The starting design is a 68-residue minibinder set against an ATP-binding cassette domain-containing protein from Bacillota.

Target: MLELRSVSLTLGNGNGGSKEVLSQIDLTLEEGKFYAVTGPNGGGKTSLAKVIMGIYQPTAGRIYYKGEDITDLSITERSRRGITYAFQQPPRFKGVRVRDLLSIAANNSLNEKDYHCLLHDVGLCPEDYLNREIDSSLSGGEMKRIEIASLLARPAEVFIFDEPEAGVDLWTLRQLVMMIIERHHQRHITTVTITHNERFLSVADEVLLLAEGQIKERGKRDKVWPLIKDDIACQWRQRCGGEASDPDCYR

Starting binder: MSELVKKAIKEAEKEGFELVESQEYKPSPDPDLRGTGLKLKNKKGNTLYIVVIEDKNVSIDYYEYFKN

The predicted pose of the binder on its target:
Amino acid sequence: MLELRSVSLTLGNGNGGSKEVLSQIDLTLEEGKFYAVTGPNGGGKTSLAKVIMGIYQPTAGRIYYKGEDITDLSITERSRRGITYAFQQPPRFKGVRVRDLLSIAANNSLNEKDYHCLLHDVGLCPEDYLNREIDSSLSGGEMKRIEIASLLARPAEVFIFDEPEAGVDLWTLRQLVMMIIERHHQRHITTVTITHNERFLSVADEVLLLAEGQIKERGKRDKVWPLIKDDIACQWRQRCGGEASDPDCYR
Amino acid sequence: MSELVKKAIKEAEKEGFELVESQEYKPSPDPDLRGTGLKLKNKKGNTLYIVVIEDKNVSIDYYEYFKN
Repeated sequence: MLELRSVSLTLGNGNGGSKEVLSQIDLTLEEGKFYAVTGPNGGGKTSLAKVIMGIYQPTAGRIYYKGEDITDLSITERSRRGITYAFQQPPRFKGVRVRDLLSIAANNSLNEKDYHCLLHDVGLCPEDYLNREIDSSLSGGEMKRIEIASLLARPAEVFIFDEPEAGVDLWTLRQLVMMIIERHHQRHITTVTITHNERFLSVADEVLLLAEGQIKERGKRDKVWPLIKDDIACQWRQRCGGEASDPDCYR
Repeated sequence: MSELVKKAIKEAEKEGFELVESQEYKPSPDPDLRGTGLKLKNKKGNTLYIVVIEDKNVSIDYYEYFKN
């Protein structure tokens, strides 16, 4: 269980002033649930992820994980406790095989069966891919599947995804969503996904609407999803005056 | 090369590792985040991978991948 107690964050705005980007966030994330965090750009979604991971130190409040106060722990210390930010894949190095990438992600804790299971889980034949070098001959879809396998190889209990759909075609995105959900069910992983994508929102156990540095709504997907969607649509209608011609207005 | 990356390399050198390769990359859609991947080897042929994640707005700790 991950808990934020009255967490606030104030950042410098580059002009000598400051801006409160998170305001007294009270949030409990239950073990084994898939959470989606959505809301307007600039509402604090990325800052929330950075506070949980330890990139940002909150200016007020405390963070608890499994009853331990982790507020002052570094990214590395939180990662060792099982809280992982799903950074995009590390750079390719010459001579690195898929096996090597998975072994690195798992801190060398994998046996041969584990390698096979990881690749099988992401839809890659282990015999064809495990000893293959990571190079430009791999398709974008193959590379994304290898990236997902390496993330799932990590001994993590909480995964934080920040817009995992960015830069991904629609076919790959569908597969990404299915892989995350399949793993979530099998391993009791808690997932926090910052997203605007309706596929992620539709499959979440709970959706959190973050706006103006505050959690405005939360609830189970089946109960909350229509209310969250209607509120977002109404908010955009007011902001854009109902005009569909402005490219920055989405309906 | 940032001071945080230089520190990570120096700490690895204390353990007998020597830098073989480094690359900058984007670890997130967030433009404020920067990643640096480091590949190091020791005399026994053991390989160490380090990833350093930095935010241009704040100092942050570095983040490691390990092998062996």

The binder lays four strands against the target. Its Gln23, Tyr25, Tyr49, Val51 and Ile53 meet a target loop bearing Phe87, Pro90, Pro91 and Phe93, while its Asp30 and Asp55 form salt bridges with target Lys50. All structures and outcomes here are computed, with no experiments behind them. Mutations are in the binder, and each mutant is built from, and compared with, the best design so far.

Q: Should p.Gln23Phe bind worse than the starting design?

A: No, it is predicted to bind better, and it is kept. Gln23 touches target Pro91 and hydrogen-bonds to the Arg92 backbone. Phenylalanine gives up that bond but lies against Pro91, Arg92 and Phe93, suggesting that this ring-rich patch rewards a broad nonpolar surface.

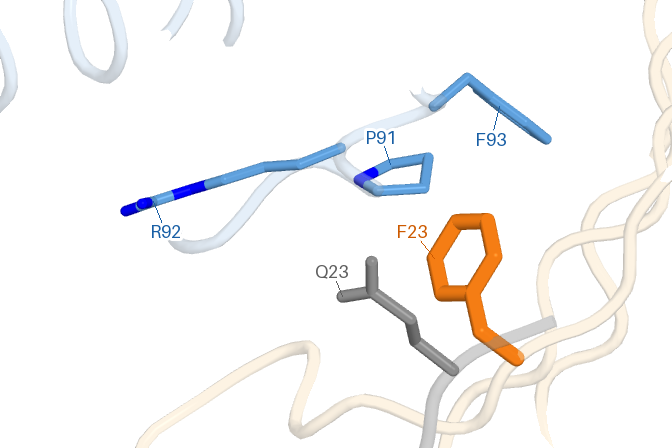
p.Gln23Phe, with the old side chain gray, the new one orange, and target Pro91, Arg92 and Phe93 blue. Dashes in these pictures mark polar contacts in a single prediction; the text goes by what most predictions agree on, which may be fewer bonds.

Q: How would a binder carrying p.Lys39Leu/p.Ile60Trp/p.Asn68Tyr fare?

A: Likely worse. Leu39 still meets target Phe93, Trp60 adds target Ile75, and Tyr68 reaches target Ile104. However, binder Pro27 loses its backbone hydrogen bond to target Gln89, and binder Leu33 leaves target Phe87. These losses may outweigh the added packing.

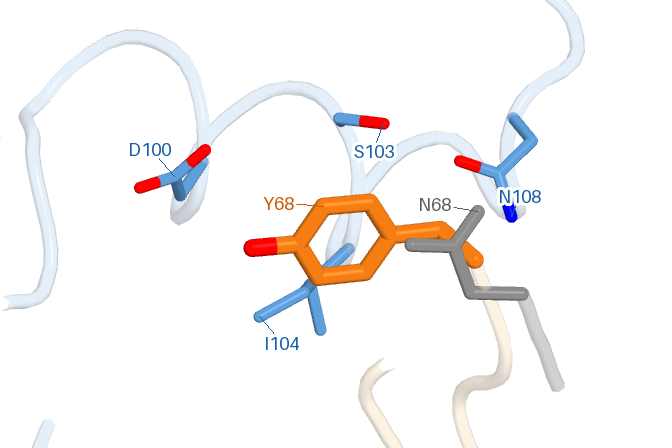
p.Asn68Tyr beside target Asp100, Ser103, Ile104 and Asn108.

Q: Is binding gained or reduced with p.Phe23Gln/p.Lys26Gln/p.Asn57Asp?

A: Reduced, the prediction says. Gln23 regains its bond to target Arg92 but loses the ring's broad packing. Binder positions 26 and 57 hardly engage the target, so undoing the first mutation is the likeliest cause.

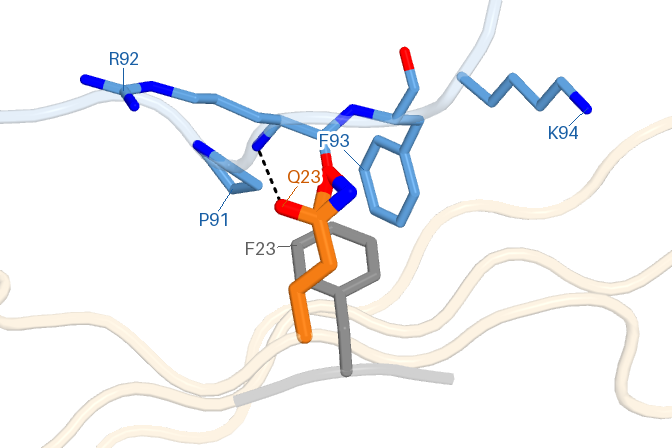
p.Phe23Gln beside target Pro91, Arg92, Phe93 and Lys94.

Q: Should we expect weaker binding from p.Leu33Ile?

A: No, predicted binding is about the same, and Leu33 stays. The branched replacement trades target Lys50 for Tyr85 while keeping Phe87. The binder shifts, gaining nonpolar contacts and losing hydrogen bonds to target Lys94 and Tyr56, in what looks like an even exchange.

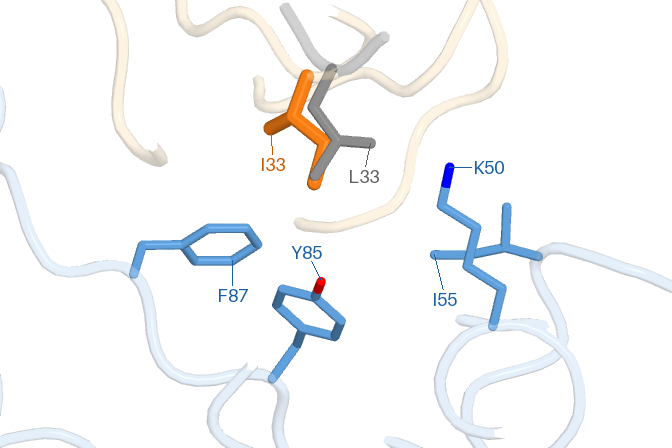
p.Leu33Ile among target Lys50, Ile55, Tyr85 and Phe87.

Q: Were the binder to carry p.Glu21Asp/p.Leu38Ile/p.Tyr63Trp, how would it do?

A: Likely on par, so nothing is kept. The shorter Asp21 lets go of target Phe93 and Lys94, Trp63 loses a backbone hydrogen bond to target Thr76, and position 38 remains peripheral. New packing elsewhere, on target Val96 and Ile75, may compensate.

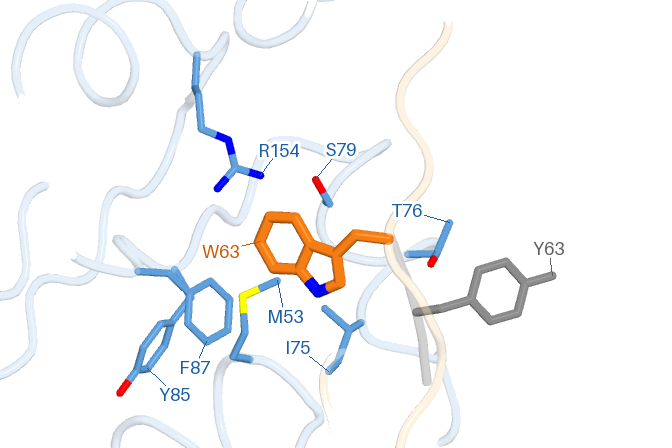
p.Tyr63Trp with target residues including Ile75, Thr76 and Arg154.

Q: Does p.Asp30Glu/p.Tyr63Phe/p.Glu64Ser raise or lower binding?

A: Neither, by prediction, and the mutant is set aside. Binder positions 30 and 64 lose their salt bridges to target Lys50 and Arg154, while packing appears on target Val96 and Phe93. Those bridges seem dispensable in this setting.

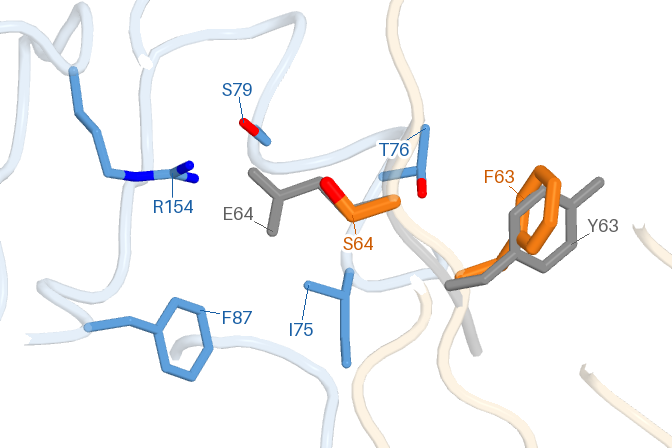
p.Tyr63Phe/p.Glu64Ser near target Ile75, Thr76 and Arg154.

Q: Should p.Leu33Ile/p.Tyr62Gln/p.Tyr63Lys bind worse than the best design so far?

A: No, it is predicted to bind better, and all three mutations carry forward. The old tyrosines met target Ile75 and Thr76. Now the binder shifts: Lys63 lies along target Ile104, Ala105 and Asn107, Gln62 grazes Asn107, and Ile33 meets target Tyr85. Lysine's long hydrocarbon stem may supply enough packing to offset the like charge of nearby target Arg154. Since p.Leu33Ile alone was neutral, the gain probably needs at least one of its companions.

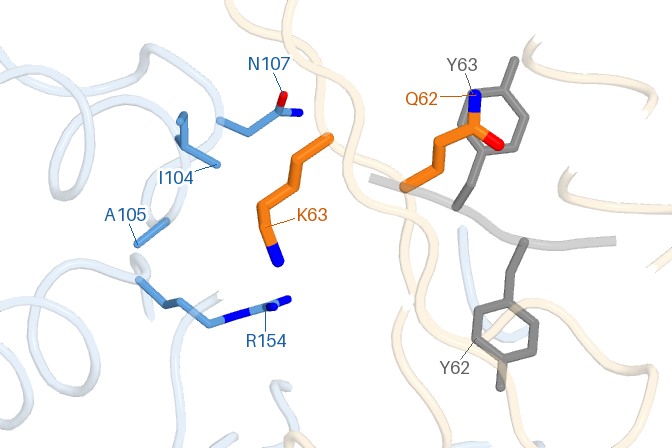
p.Tyr62Gln/p.Tyr63Lys near target Ile104, Ala105, Asn107 and Arg154, with the old binder laid onto the new pose.

Q: How would p.Gly37Arg/p.Lys63Glu/p.Glu64Thr compare?

A: Likely far worse, with no reliable placement on the target. Beforehand, Gly37 sits at the edge of target Phe93, and binder residues 63 and 64 hold the target stretch from Ile104 to Asn108. Arginine may crowd the first site, or the other mutations may loosen the second; their effects cannot be separated.

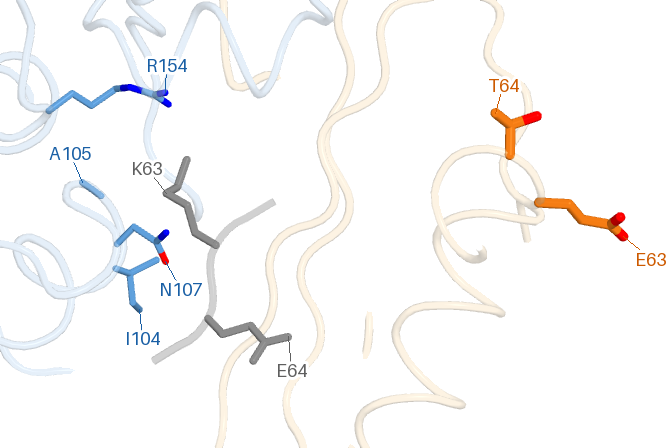
p.Lys63Glu/p.Glu64Thr laid onto the earlier pose, near target Ile104, Ala105, Asn107 and Arg154.

Q: Is binding gained or reduced with p.Pro27Glu/p.Val51Ile/p.Tyr65Phe?

A: Sharply reduced in the prediction, which leaves the pose uncertain. All three original residues sit in the interface: Pro27 on target Phe87, Val51 on target Pro91 and Phe93, and Tyr65 hydrogen-bonded to target Asp100. Losing proline's rigidity, adding bulk at 51 or removing tyrosine's hydroxyl could each contribute.

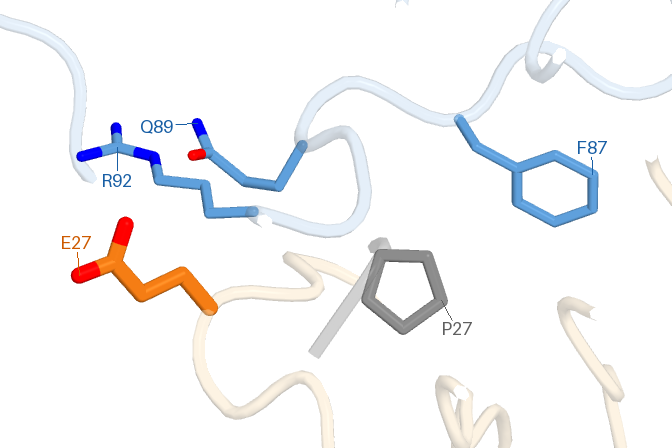
p.Pro27Glu laid onto the earlier pose, near target Phe87, Gln89 and Arg92.

Q: Should p.Ile53Met weaken binding?

A: Yes, it is predicted to be far worse. Both side chains rest on target Phe87. Elsewhere, binder Ile33 gains that ring and binder Lys67 loses its salt bridge to target Asp100. The contacts hardly explain so large a drop, though flexible methionine may support the strand less well than branched isoleucine.

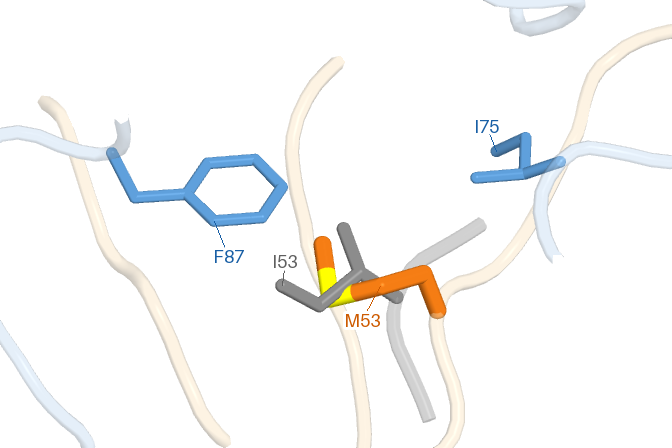
p.Ile53Met near target Ile75 and Phe87, with the old binder laid onto the new pose.

Q: How would the binder fare with p.Phe23Glu/p.Pro29His/p.Val58Trp?

A: Likely far worse. Glu23 keeps target Pro91 but loses Phe93, and Trp58 finds no lasting partner. His29 trades target Ala166 for Asp162 and Glu163, with a hydrogen bond to the Asp162 backbone. Losing the ring at 23 fits the earlier results, although it is not isolated here.

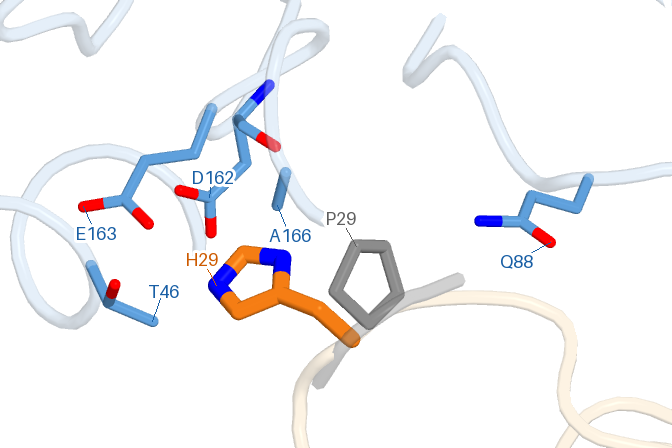
p.Pro29His with target residues including Asp162, Glu163 and Ala166.

Q: Does binding rise or fall with p.Glu21Arg/p.Pro29Leu/p.Ile60Gln?

A: It is predicted to fall steeply, and no dependable pose emerges. Glu21 only brushed target Lys94, whereas Pro29 rested on target Ala166 and Ile60 on target Ile55 and Phe87. A polar group on that greasy patch, or a looser binder loop, could be responsible.

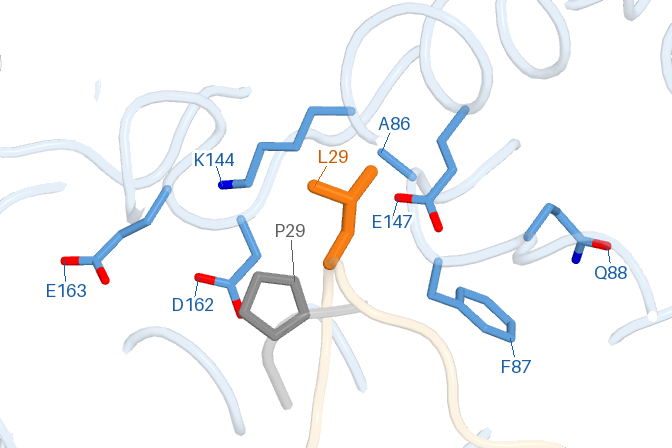
p.Pro29Leu with target residues including Phe87, Gln88, Asp162 and Glu163.

Q: Should p.Glu21Asp/p.Ile50Pro/p.Lys67Ile bind less well?

A: Yes, predicted binding is far worse. Ile67 cannot keep lysine's salt bridge to target Asp100, and the binder shifts, pulling its Ile60 off target Ile55 and Phe87. Positions 21 and 50 have little direct contact, but proline lacks a backbone NH and may distort its strand.

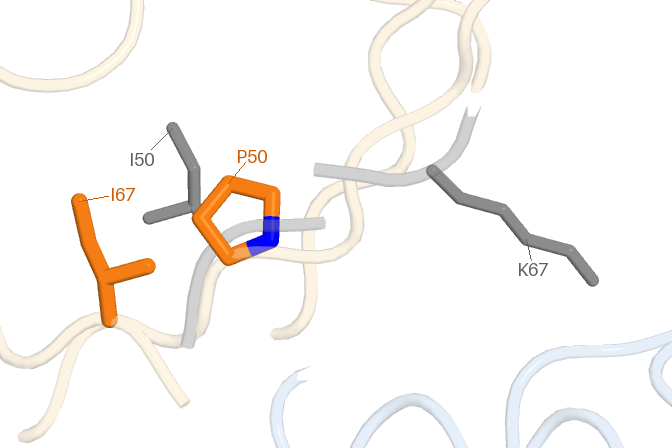
p.Ile50Pro/p.Lys67Ile with the old binder laid onto the new pose and no target residue near enough to draw.

Q: Were the binder to carry p.Tyr25Ile/p.Asp32Gly/p.Tyr65Arg, how would it fare?

A: Likely far worse, without a trustworthy pose. Tyr25 had covered target Pro90 and Pro91, and Tyr65 target Asp100, Ser103 and Ile104, so losing these rings plausibly weakens both sites. Asp32 only skimmed target Lys50, though glycine might slacken the binder loop.

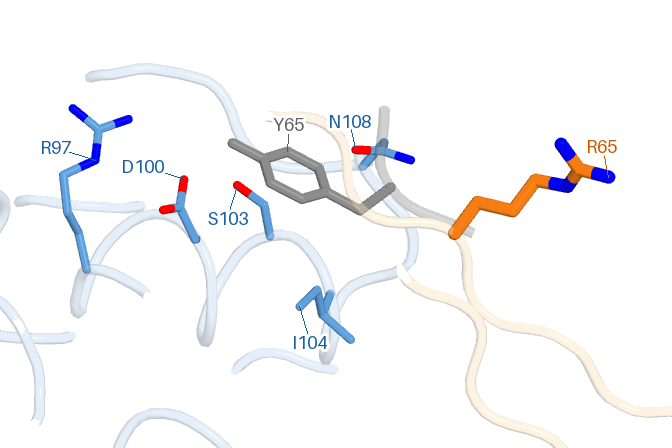
p.Tyr65Arg laid onto the earlier pose, near target Arg97, Asp100, Ser103 and Ile104.

Q: Is binding gained or reduced with p.Ile33Val/p.Ser59Gly/p.Glu64Gln?

A: Gained, by prediction, and the mutations are kept. Val33 leaves target Tyr85, Gly59 remains at the fringe of target Ile75, and Gln64 keeps a backbone hydrogen bond to target Asn107 but not Asn108. Binder Asp61 newly meets target Phe87, yet the contacts offer no clear explanation.

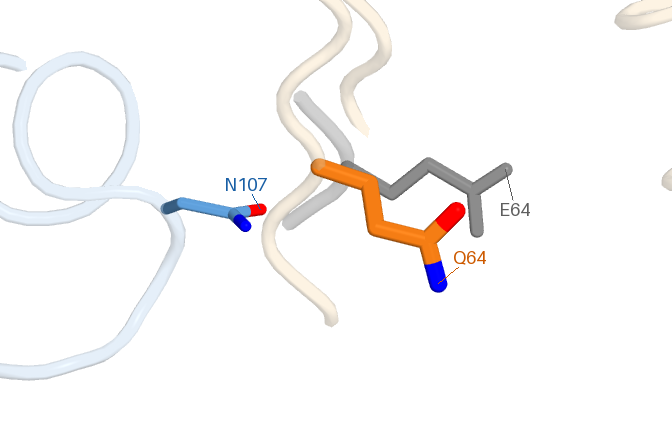
p.Glu64Gln beside target Asn107.

That mutant is the best overall, with a confidently modelled interface and far better predicted binding than the start. It carries p.Gln23Phe/p.Leu33Val/p.Ser59Gly/p.Tyr62Gln/p.Tyr63Lys/p.Glu64Gln.

Final binder: MSELVKKAIKEAEKEGFELVESFEYKPSPDPDVRGTGLKLKNKKGNTLYIVVIEDKNVGIDQKQYFKN

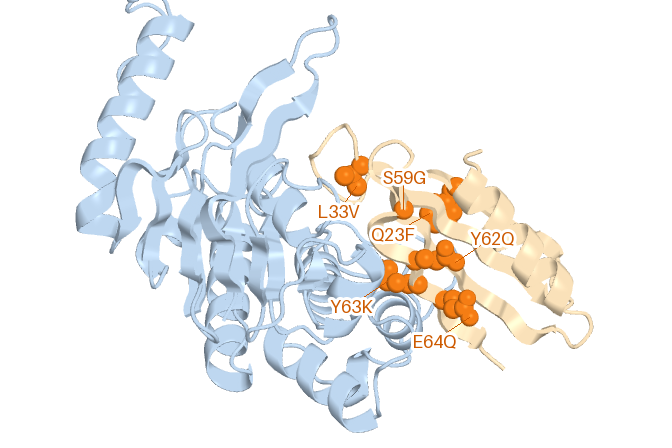
The final complex, with the target pale blue, the binder pale orange, and side chains that differ from the start as orange spheres.

So what does this target want? The predictions favor nonpolar cover for its loop from Phe87 to Phe93. Single mutations give the clearest evidence: phenylalanine over glutamine at binder position 23, and isoleucine over methionine at 53. Binder Tyr25, Pro27, Val51 and Ile60 extend that cover, and Pro29 meets target Ala166, though these were only changed in groups.

On the target stretch from Asp100 to Asn108, the favored designs use binder Lys63 for packing, Tyr65 for a ring and a hydrogen bond, and Lys67 for a salt bridge. Binder positions 30 and 33 appear more forgiving. The predictions argue against combinations that put polar residues at 23 or 60, replace Tyr25 or Tyr65, remove the loop prolines at 27 or 29, or introduce proline into a strand.